# Side-chain swaps in an antibody Fv against a mycobacterial DUF3060 protein

The starting design was an antibody Fv modelled against the DUF3060 domain-containing protein of Mycobacterium sp. ITM-2017-0098, where it lay across several loops and their adjoining strands.

Target sequence: MCNQGAVSVSGVDNTIEIQGSCATVTVSGIENIVTVDSAGTIRASGFDNQITYRSGTPEITESGTGNTVEQG

Starting design: VH: QVQLQQSGAELVKPGASVKISCKASGVTFTKDITNWVKQRPGKGLEWIGQIDSDRDTTNYNGKFKGKATLTADKSSSTAYMQLSSLSSEDSAVYFCARYDRPSRGGREFYWGQGTSVTVSS VL: DIQMTQTTSSLSASLGDRVTISCRASQDINKNLNWYQQKPDGTVKLLIYYASILQSGVPSRFSGSGSGTDYSLTISNLEQEDIATYFCQQAYDYPQTFGGGTKLEIK

Modelled complex:
Amino acid sequence: MCNQGAVSVSGVDNTIEIQGSCATVTVSGIENIVTVDSAGTIRASGFDNQITYRSGTPEITESGTGNTVEQG
Amino acid sequence: QVQLQQSGAELVKPGASVKISCKASGVTFTKDITNWVKQRPGKGLEWIGQIDSDRDTTNYNGKFKGKATLTADKSSSTAYMQLSSLSSEDSAVYFCARYDRPSRGGREFYWGQGTSVTVSS
Amino acid sequence: DIQMTQTTSSLSASLGDRVTISCRASQDINKNLNWYQQKPDGTVKLLIYYASILQSGVPSRFSGSGSGTDYSLTISNLEQEDIATYFCQQAYDYPQTFGGGTKLEIK
């Protein structure tokens, strides 16, 4: 649950849904699957993480290897 | 095992361009991500950039924008780096490093043997 | 840019020793740190990624640890083939950056 807060997801093989509007979503680690309603900023690092945002136009930073950030 | 073969050493004049190849053989990549790294004696390693040919994206170290151009040919499993307007500071060994995530295996990282580029004045 | 610092540039040790190589990042890199080995002939391979995960085919005497800004590579039971220069690299933010390297020699 986000209320303009910062959320960080890490670890291995997690599947996370984040409700609400985040200021910042940071995903790292390995093969995490993250869905967020909306965010101001999305950062993806680590390996093979998949991030989906449902609405908005977040500022997206992708680094690391094999990460994807898409609107869904 | 994946084998990465880089093109051979280059001796070139200042102002010229060179294109270095990095060919993978032995397995089909499921992720097609290639990093390029520069090594000068006594200067350590510098990351030049990364090309993800599956997503058609490139990311460059700002120091190498305008110097390096990364491309790839998926049909031949070959990544390329072109260096333009060569000067003595471009004399170095250049490595490709490719990432593969086989559908039935773990994560695999492979380095090419390096390509020496010498810019003679 | 995130600066990676390996304060020890050269390290001498005996066969069978345990050695530890340190790497410090200028900011939190959330374990997005890799370790590479460069042999004297110039060949490079990945040893460890994500701070502590051993790459396939790398002997178990290599291990990595750390979080935040402080990371280390440990080589237990040192063997002759471990003569190399070891580099850390952050892959947390672009541009990705390397430490200056630590050259390991056998006494």

Numbering runs sequentially along each chain, not by an antibody scheme. Binder residues are marked heavy or light, and unmarked residues belong to the target.

Heavy Tyr99, heavy Phe109 and light Tyr49 surrounded the target's Phe47, while heavy Lys31, heavy Arg101 and heavy Arg107 formed salt bridges within the acidic patch of Glu31 and Asp48. Light Tyr50 covered Gly29 and Ile30, and CDR-H2 and CDR-L3 met the stretch from Glu62 to Thr68. No experiments were involved: all structures and binding effects were computed.

## Trial 1: light A91T

Light Ala91, in CDR-L3, shared a backbone hydrogen bond with Gly64. Under A91T, interaction with the target was predicted to be essentially unaffected, so the starting design remained the reference, the best design so far. Threonine kept that bond and added one from its backbone to Ser63, while heavy Arg107 lost its salt bridge to Asp48. These changes may have offset each other.

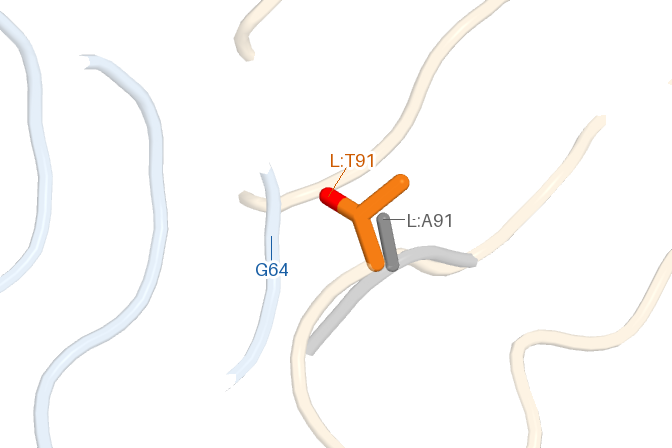
Light A91T beside target Gly64, with the old side chain gray, the new one orange and target residues blue. Throughout, dashed lines are the polar contacts of just the one model drawn; a bond that most other predictions lack is treated as absent in the text.

## Trial 2: light Y94N

Light Tyr94, also in CDR-L3, rested against Glu62 and Ser63. The computed verdict on Y94N was beneficial, and the variant became the reference. Asparagine stayed against Ser63 and hydrogen-bonded to the Glu62 backbone, suggesting that a compact amide suited this polar stretch better than a ring.

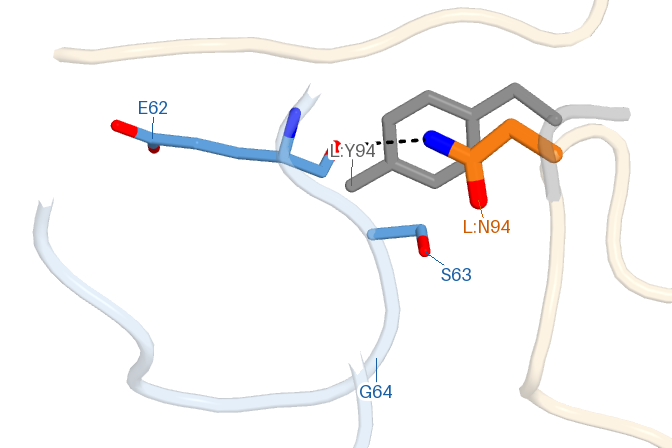
Light Y94N with target Glu62, Ser63 and Gly64.

## Trial 3: heavy R55S + light N32R + light A91W

Heavy Arg55, in CDR-H2, paired with Glu62, bonded to the Asn67 backbone and touched Thr68. Light Asn32, in CDR-L1, and light Ala91 bonded to the backbones of Gly46 and Gly64, respectively. The variant was predicted to engage the target far less strongly than the reference did, and was discarded. It could not be placed reliably, so crowding by the two enlarged light-chain residues was only a possible explanation.

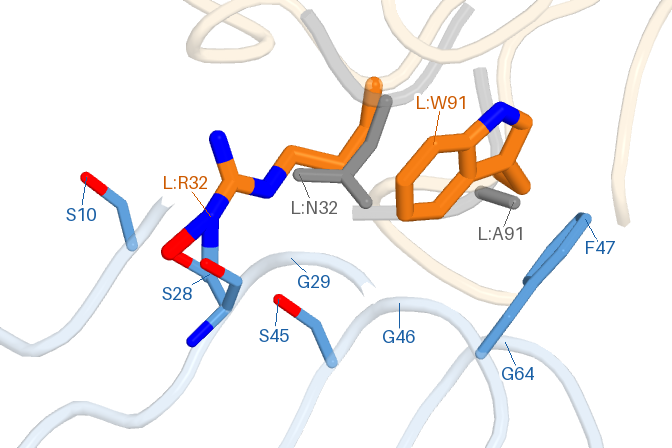
Light A91W + light N32R near target Ser28, Gly46, Phe47 and Gly64.

## Trial 4: heavy R55Q + light Y50R + light Y92E

Heavy Arg55, the partner of Glu62, was swapped along with two tyrosines. Light Tyr50, in CDR-L2, lay over Gly29 and Ile30, and light Tyr92, in CDR-L3, bonded through its backbone to Ser63. Predicted binding went down, and the reference stood. No trustworthy arrangement of the complex emerged, leaving the responsible swap unidentified.

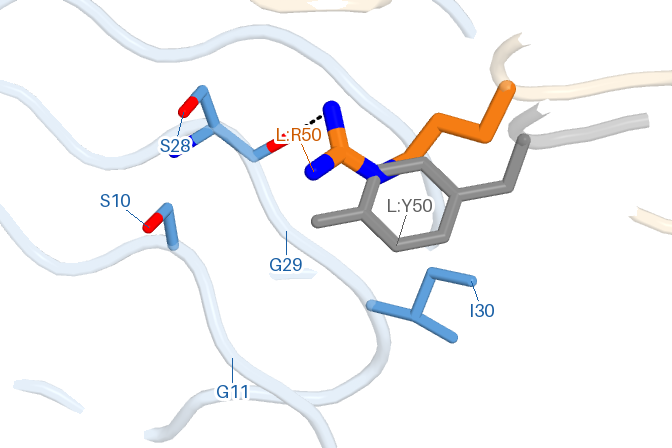
Light Y50R with target Ser10, Gly11, Ser28, Gly29 and Ile30.

## Trial 5: heavy Y99T + light N32Y + light N34T + light Y50Q

Heavy Tyr99, in CDR-H3, contacted Phe47, Asp48 and Thr65 and hydrogen-bonded to Asp48. Light Asn32 bonded to Gly46, its CDR-L1 neighbour light Asn34 grazed Phe47, and light Tyr50 covered Gly29 and Ile30. Much weaker binding was computed, and the swaps were dropped. Removing two interface rings may have contributed, but the binding geometry was too uncertain to tell.

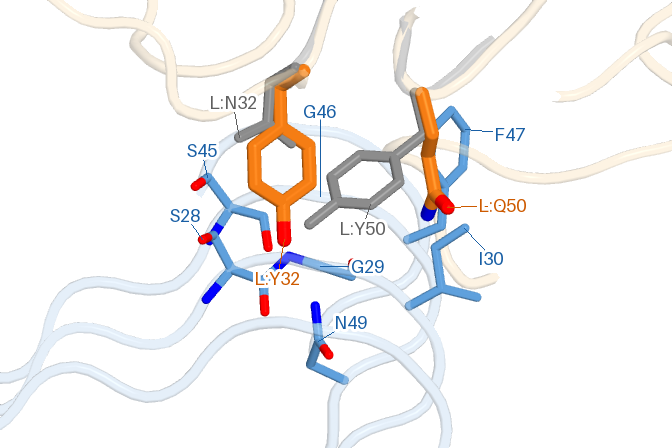
Light N32Y + light Y50Q, laid onto the earlier design's pose, near target Gly29, Ile30, Gly46 and Phe47.

## Trial 6: heavy N59K + heavy G105R + heavy R107M + light A91H

Heavy Asn59, in CDR-H2, bonded to the Glu62 backbone, and light Ala91 to that of Gly64. In CDR-H3, heavy Gly105 made no lasting contact, whereas heavy Arg107 touched Phe47 and paired with Glu31 and Asp48. With these swaps, interaction was predicted to be favoured, and all four entered the reference.

Heavy Lys59 kept the Glu62 bond, and heavy Arg105 found no stable partner. Heavy Met107 gave up the salt bridges but stayed against Phe47, joined by light His91, whose backbone now bonded to Gly46. Elsewhere, heavy Arg55 lost its Glu62 salt bridge and reached Gly66. Better enclosure of Phe47 was a plausible cause, although this trial isolated no single swap.

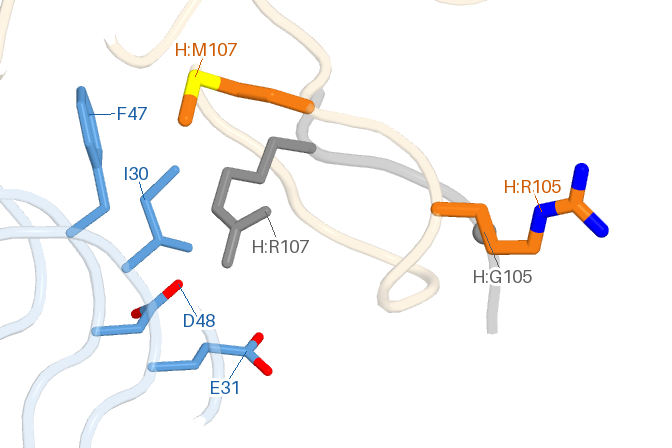
Heavy R107M + heavy G105R with target Ile30, Glu31, Phe47 and Asp48.

## Trial 7: light H91A

Light His91, which bonded to Gly46 and leaned on Phe47, was returned to alanine. The predicted effect was detrimental, so histidine stayed. Alanine preserved both contacts, although heavy Arg55 lost Gly66 and heavy Arg104 lost Asp13. The local contacts did not explain the difference, but the imidazole ring may have filled the space beside Phe47 more fully.

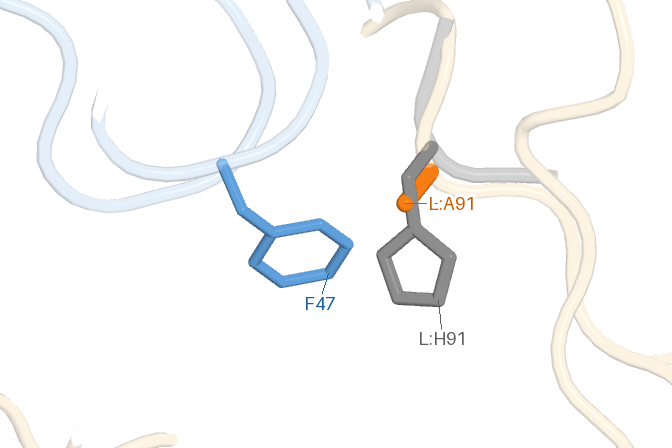
Light H91A beside target Phe47.

## Trial 8: heavy K59N + light H91A + light N94Y

Three positions reverted to their starting residues. Heavy Lys59 had bonded to Glu62, light His91 had met Gly46 and Phe47, and light Asn94 had bonded to Ser63 and Gly64. The modelled variant engaged the target less strongly than the reference and was set aside. Heavy Asn59 had no persistent contact, light Ala91 kept only Phe47, and light Tyr94 lay against Ser63 and Gly64. Since light H91A was unfavourable alone, the share of the other reversions was unclear.

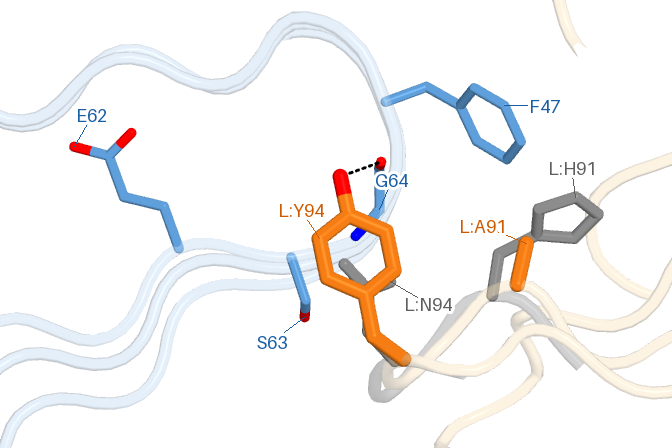
Light N94Y + light H91A with target Phe47, Glu62, Ser63 and Gly64.

## Trial 9: light Y49F + light Y50G + light H91D

Light Tyr49, a framework residue, touched Ile30, and light His91 met Gly46 and Phe47. Light Tyr50 by now spanned Gly11, Val12, Gly29 and Ile30, with hydrogen bonds to Ser10 and Gly11. The prediction was that binding fell, leaving the reference unchanged. Light Phe49 reached Ile30 and Phe47, but light Gly50 held none of the tyrosine's contacts, and light Asp91 met Ser63 and Gly64 instead of its former partners. Losing either the tyrosine's broad coverage or the histidine could have accounted for the decline.

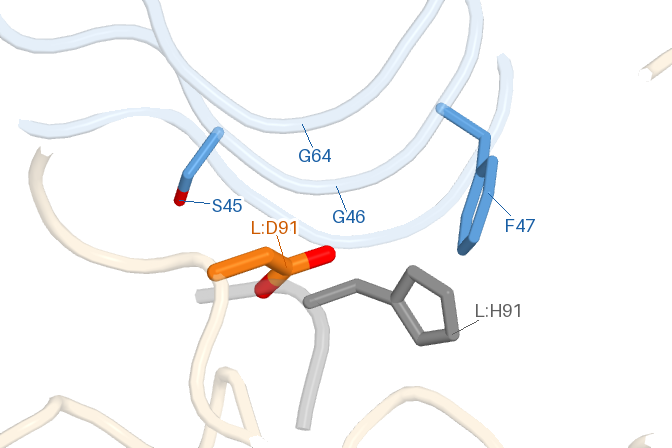
Light H91D with target Ser45, Gly46, Phe47 and Gly64.

## Trial 10: light H91V

Valine replaced light His91 at its contact with Gly46 and Phe47. Weaker binding was computed, and the swap was not kept. Both contacts survived, while heavy Arg55 shifted from Gly66 to Glu62 and Asn67. A branched hydrophobic group was apparently no substitute for the flat, polar ring.

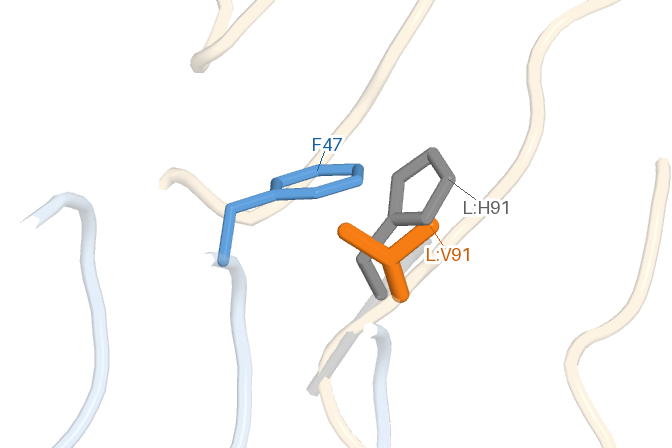
Light H91V beside target Phe47.

## Trial 11: light H91S

The same light His91, against Gly46 and Phe47, was swapped for serine. Interaction was predicted to be disfavoured, and histidine was retained. Serine touched Phe47 but lacked the Gly46 bond. Because alanine and valine had kept that bond and still fallen short, histidine's size and shape seemed the likelier common explanation.

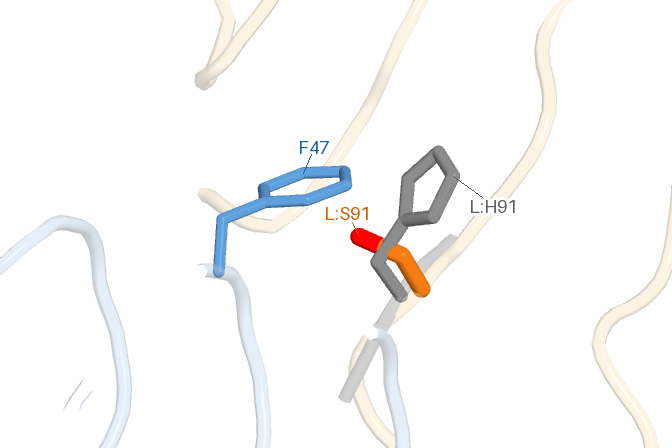
Light H91S beside target Phe47.

## Trial 12: heavy M107R

Heavy Met107, which lay against Phe47, reverted to arginine. The computed verdict was detrimental, so methionine remained. Arginine touched Ile30 and formed a salt bridge with Glu31, but left Phe47. In this setting, nonpolar contact with the ring appeared to be worth more than an ion pair, whose partners must shed water to meet.

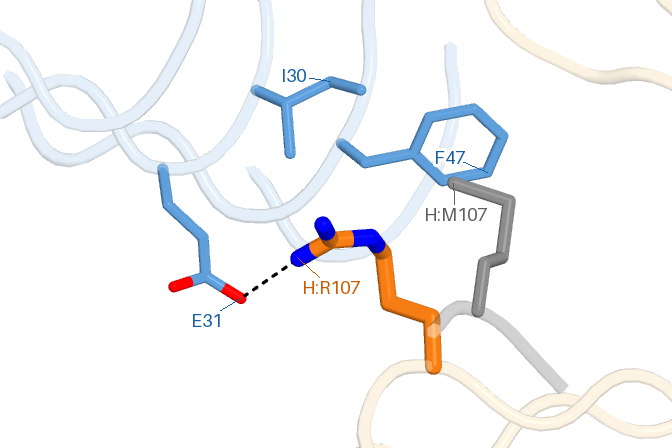
Heavy M107R with target Ile30, Glu31 and Phe47.

## Trial 13: light N32L

Light Asn32 hydrogen-bonded to Ser28 and the Gly29 backbone. The N32L variant was predicted to engage the target far more strongly than the reference did, and replaced it. Leucine gave up both bonds and settled against Ser28, Gly29, Gly46 and Phe47. Glycines leave the backbone accessible, so these two probably offered a shallow seat where a nonpolar side chain could extend the packing around Phe47.

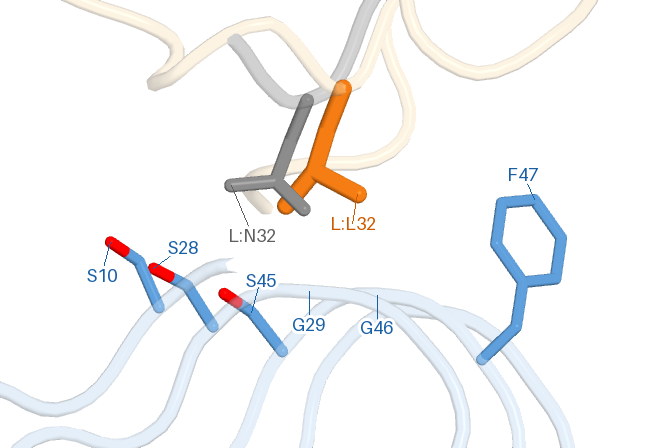
Light N32L among target Ser28, Gly29, Ser45, Gly46 and Phe47.

## Trial 14: light N30G + light N34T + light Q96L

In CDR-L1, light Asn30 bonded to Ser28 and light Asn34 brushed Phe47. In CDR-L3, light Gln96 bonded to the Gly64 backbone. Predicted binding went up, and all three swaps were carried forward. Light Gly30 and light Thr34 made no sustained contact, light Leu96 rested on Gly64, and both light Leu32 and light Tyr92 gained contact with Ser45. Leucine against glycine echoed the previous trial, but its contribution could not be separated from the others.

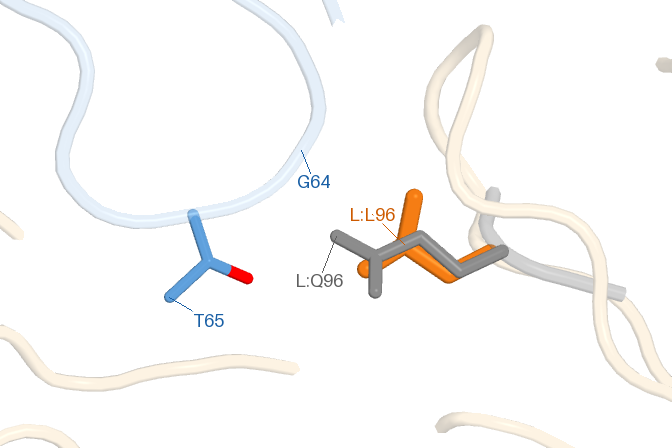
Light Q96L with target Gly64 and Thr65.

## Trial 15: heavy Y99L + light Y92G + light D93L

Heavy Tyr99 spanned Phe47, Asp48 and Thr65. In CDR-L3, light Tyr92 lay along Arg43 and Ser45, while light Asp93 paired with Arg43 and bonded to Ser63. Far weaker binding was computed, and the reference was kept. Heavy Leu99 retained only Thr65, and the two light-chain replacements merely skimmed the surface. The drop probably reflected combined losses of aromatic packing and polar bonds.

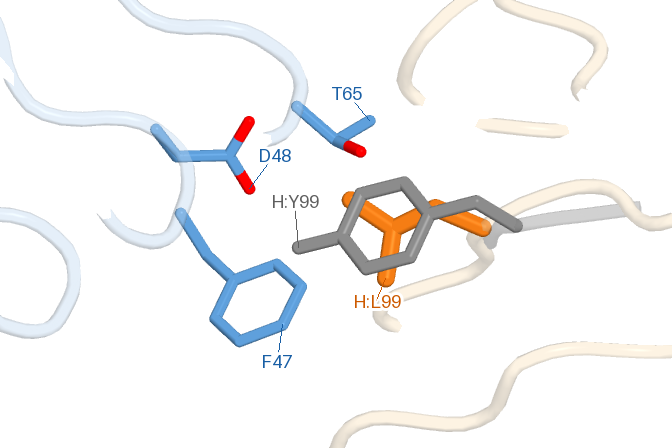
Heavy Y99L with target Phe47, Asp48 and Thr65.

## Trial 16: heavy K31D

Heavy Lys31, in CDR-H1, formed a salt bridge with Asp48. Under K31D, interaction was predicted to be disfavoured, and lysine stayed. Aspartate found no steady partner, consistent with a lost ion pair and perhaps repulsion from the acidic patch.

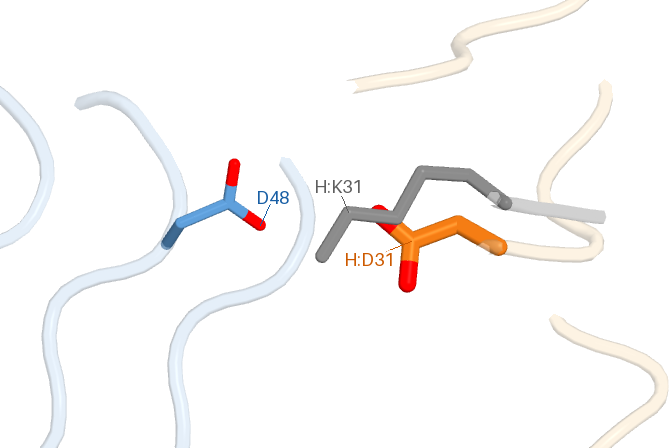
Heavy K31D with target Asp48.

## Trial 17: heavy R55A

Heavy Arg55 bonded to the Gly66 backbone and lay against Gly66 and Thr68. The predicted effect of R55A was about neutral, so the reference stood. Alanine lost these contacts, which evidently contributed little, as the arginine's changing partners in earlier trials had suggested.

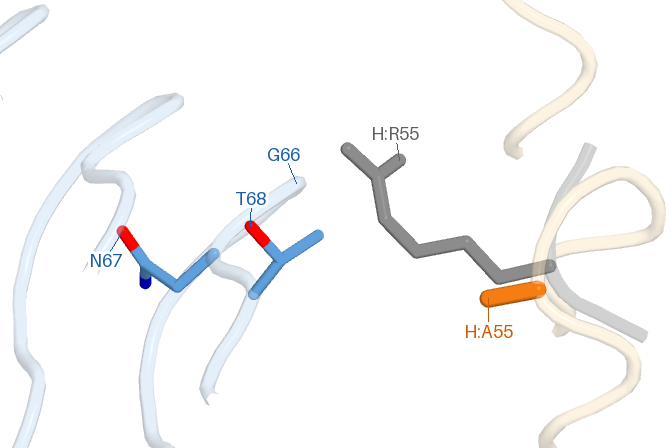
Heavy R55A with target Gly66, Asn67 and Thr68.

## The accumulated swaps

The best design came from trial 14, carrying heavy N59K + G105R + R107M and light N30G + N32L + N34T + A91H + Y94N + Q96L. Its interface was modelled with confidence, and its predicted binding was far better than that of the starting design.

Final design: VH: QVQLQQSGAELVKPGASVKISCKASGVTFTKDITNWVKQRPGKGLEWIGQIDSDRDTTKYNGKFKGKATLTADKSSSTAYMQLSSLSSEDSAVYFCARYDRPSRRGMEFYWGQGTSVTVSS VL: DIQMTQTTSSLSASLGDRVTISCRASQDIGKLLTWYQQKPDGTVKLLIYYASILQSGVPSRFSGSGSGTDYSLTISNLEQEDIATYFCQQHYDNPLTFGGGTKLEIK

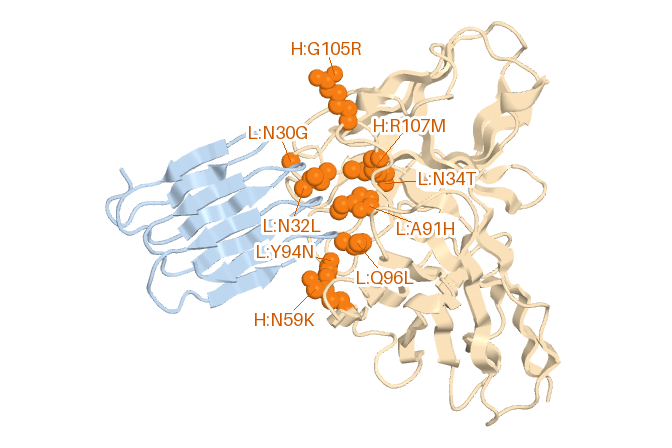
The final complex, with the target pale blue, the binder pale orange and side chains that differ from the start as orange spheres.

## What the target wanted from a binder

The predictions favoured close packing around Phe47 and the nearby glycines. Single swaps supported leucine at light 32, histidine at light 91 and methionine at heavy 107, as well as a compact amide at light 94 beside Ser63 and a positive charge at heavy 31 opposite Asp48. Only grouped swaps supported the tyrosines at heavy 99, light 50 and light 92, aspartate at light 93 facing Arg43, and leucine at light 96 on Gly64.

The predictions argued against small or branched replacements for light His91, an acid at heavy 31, and removing several interface tyrosines together. Arginine and tyrosine at light 32 and tryptophan at light 91 remained suspect, though they were tried only in combination. Polar contacts were not valuable in themselves: heavy Arg55 was dispensable, and at light 32 and heavy 107 predicted binding was stronger when hydrogen bonds or salt bridges gave way to a well-fitted nonpolar side chain.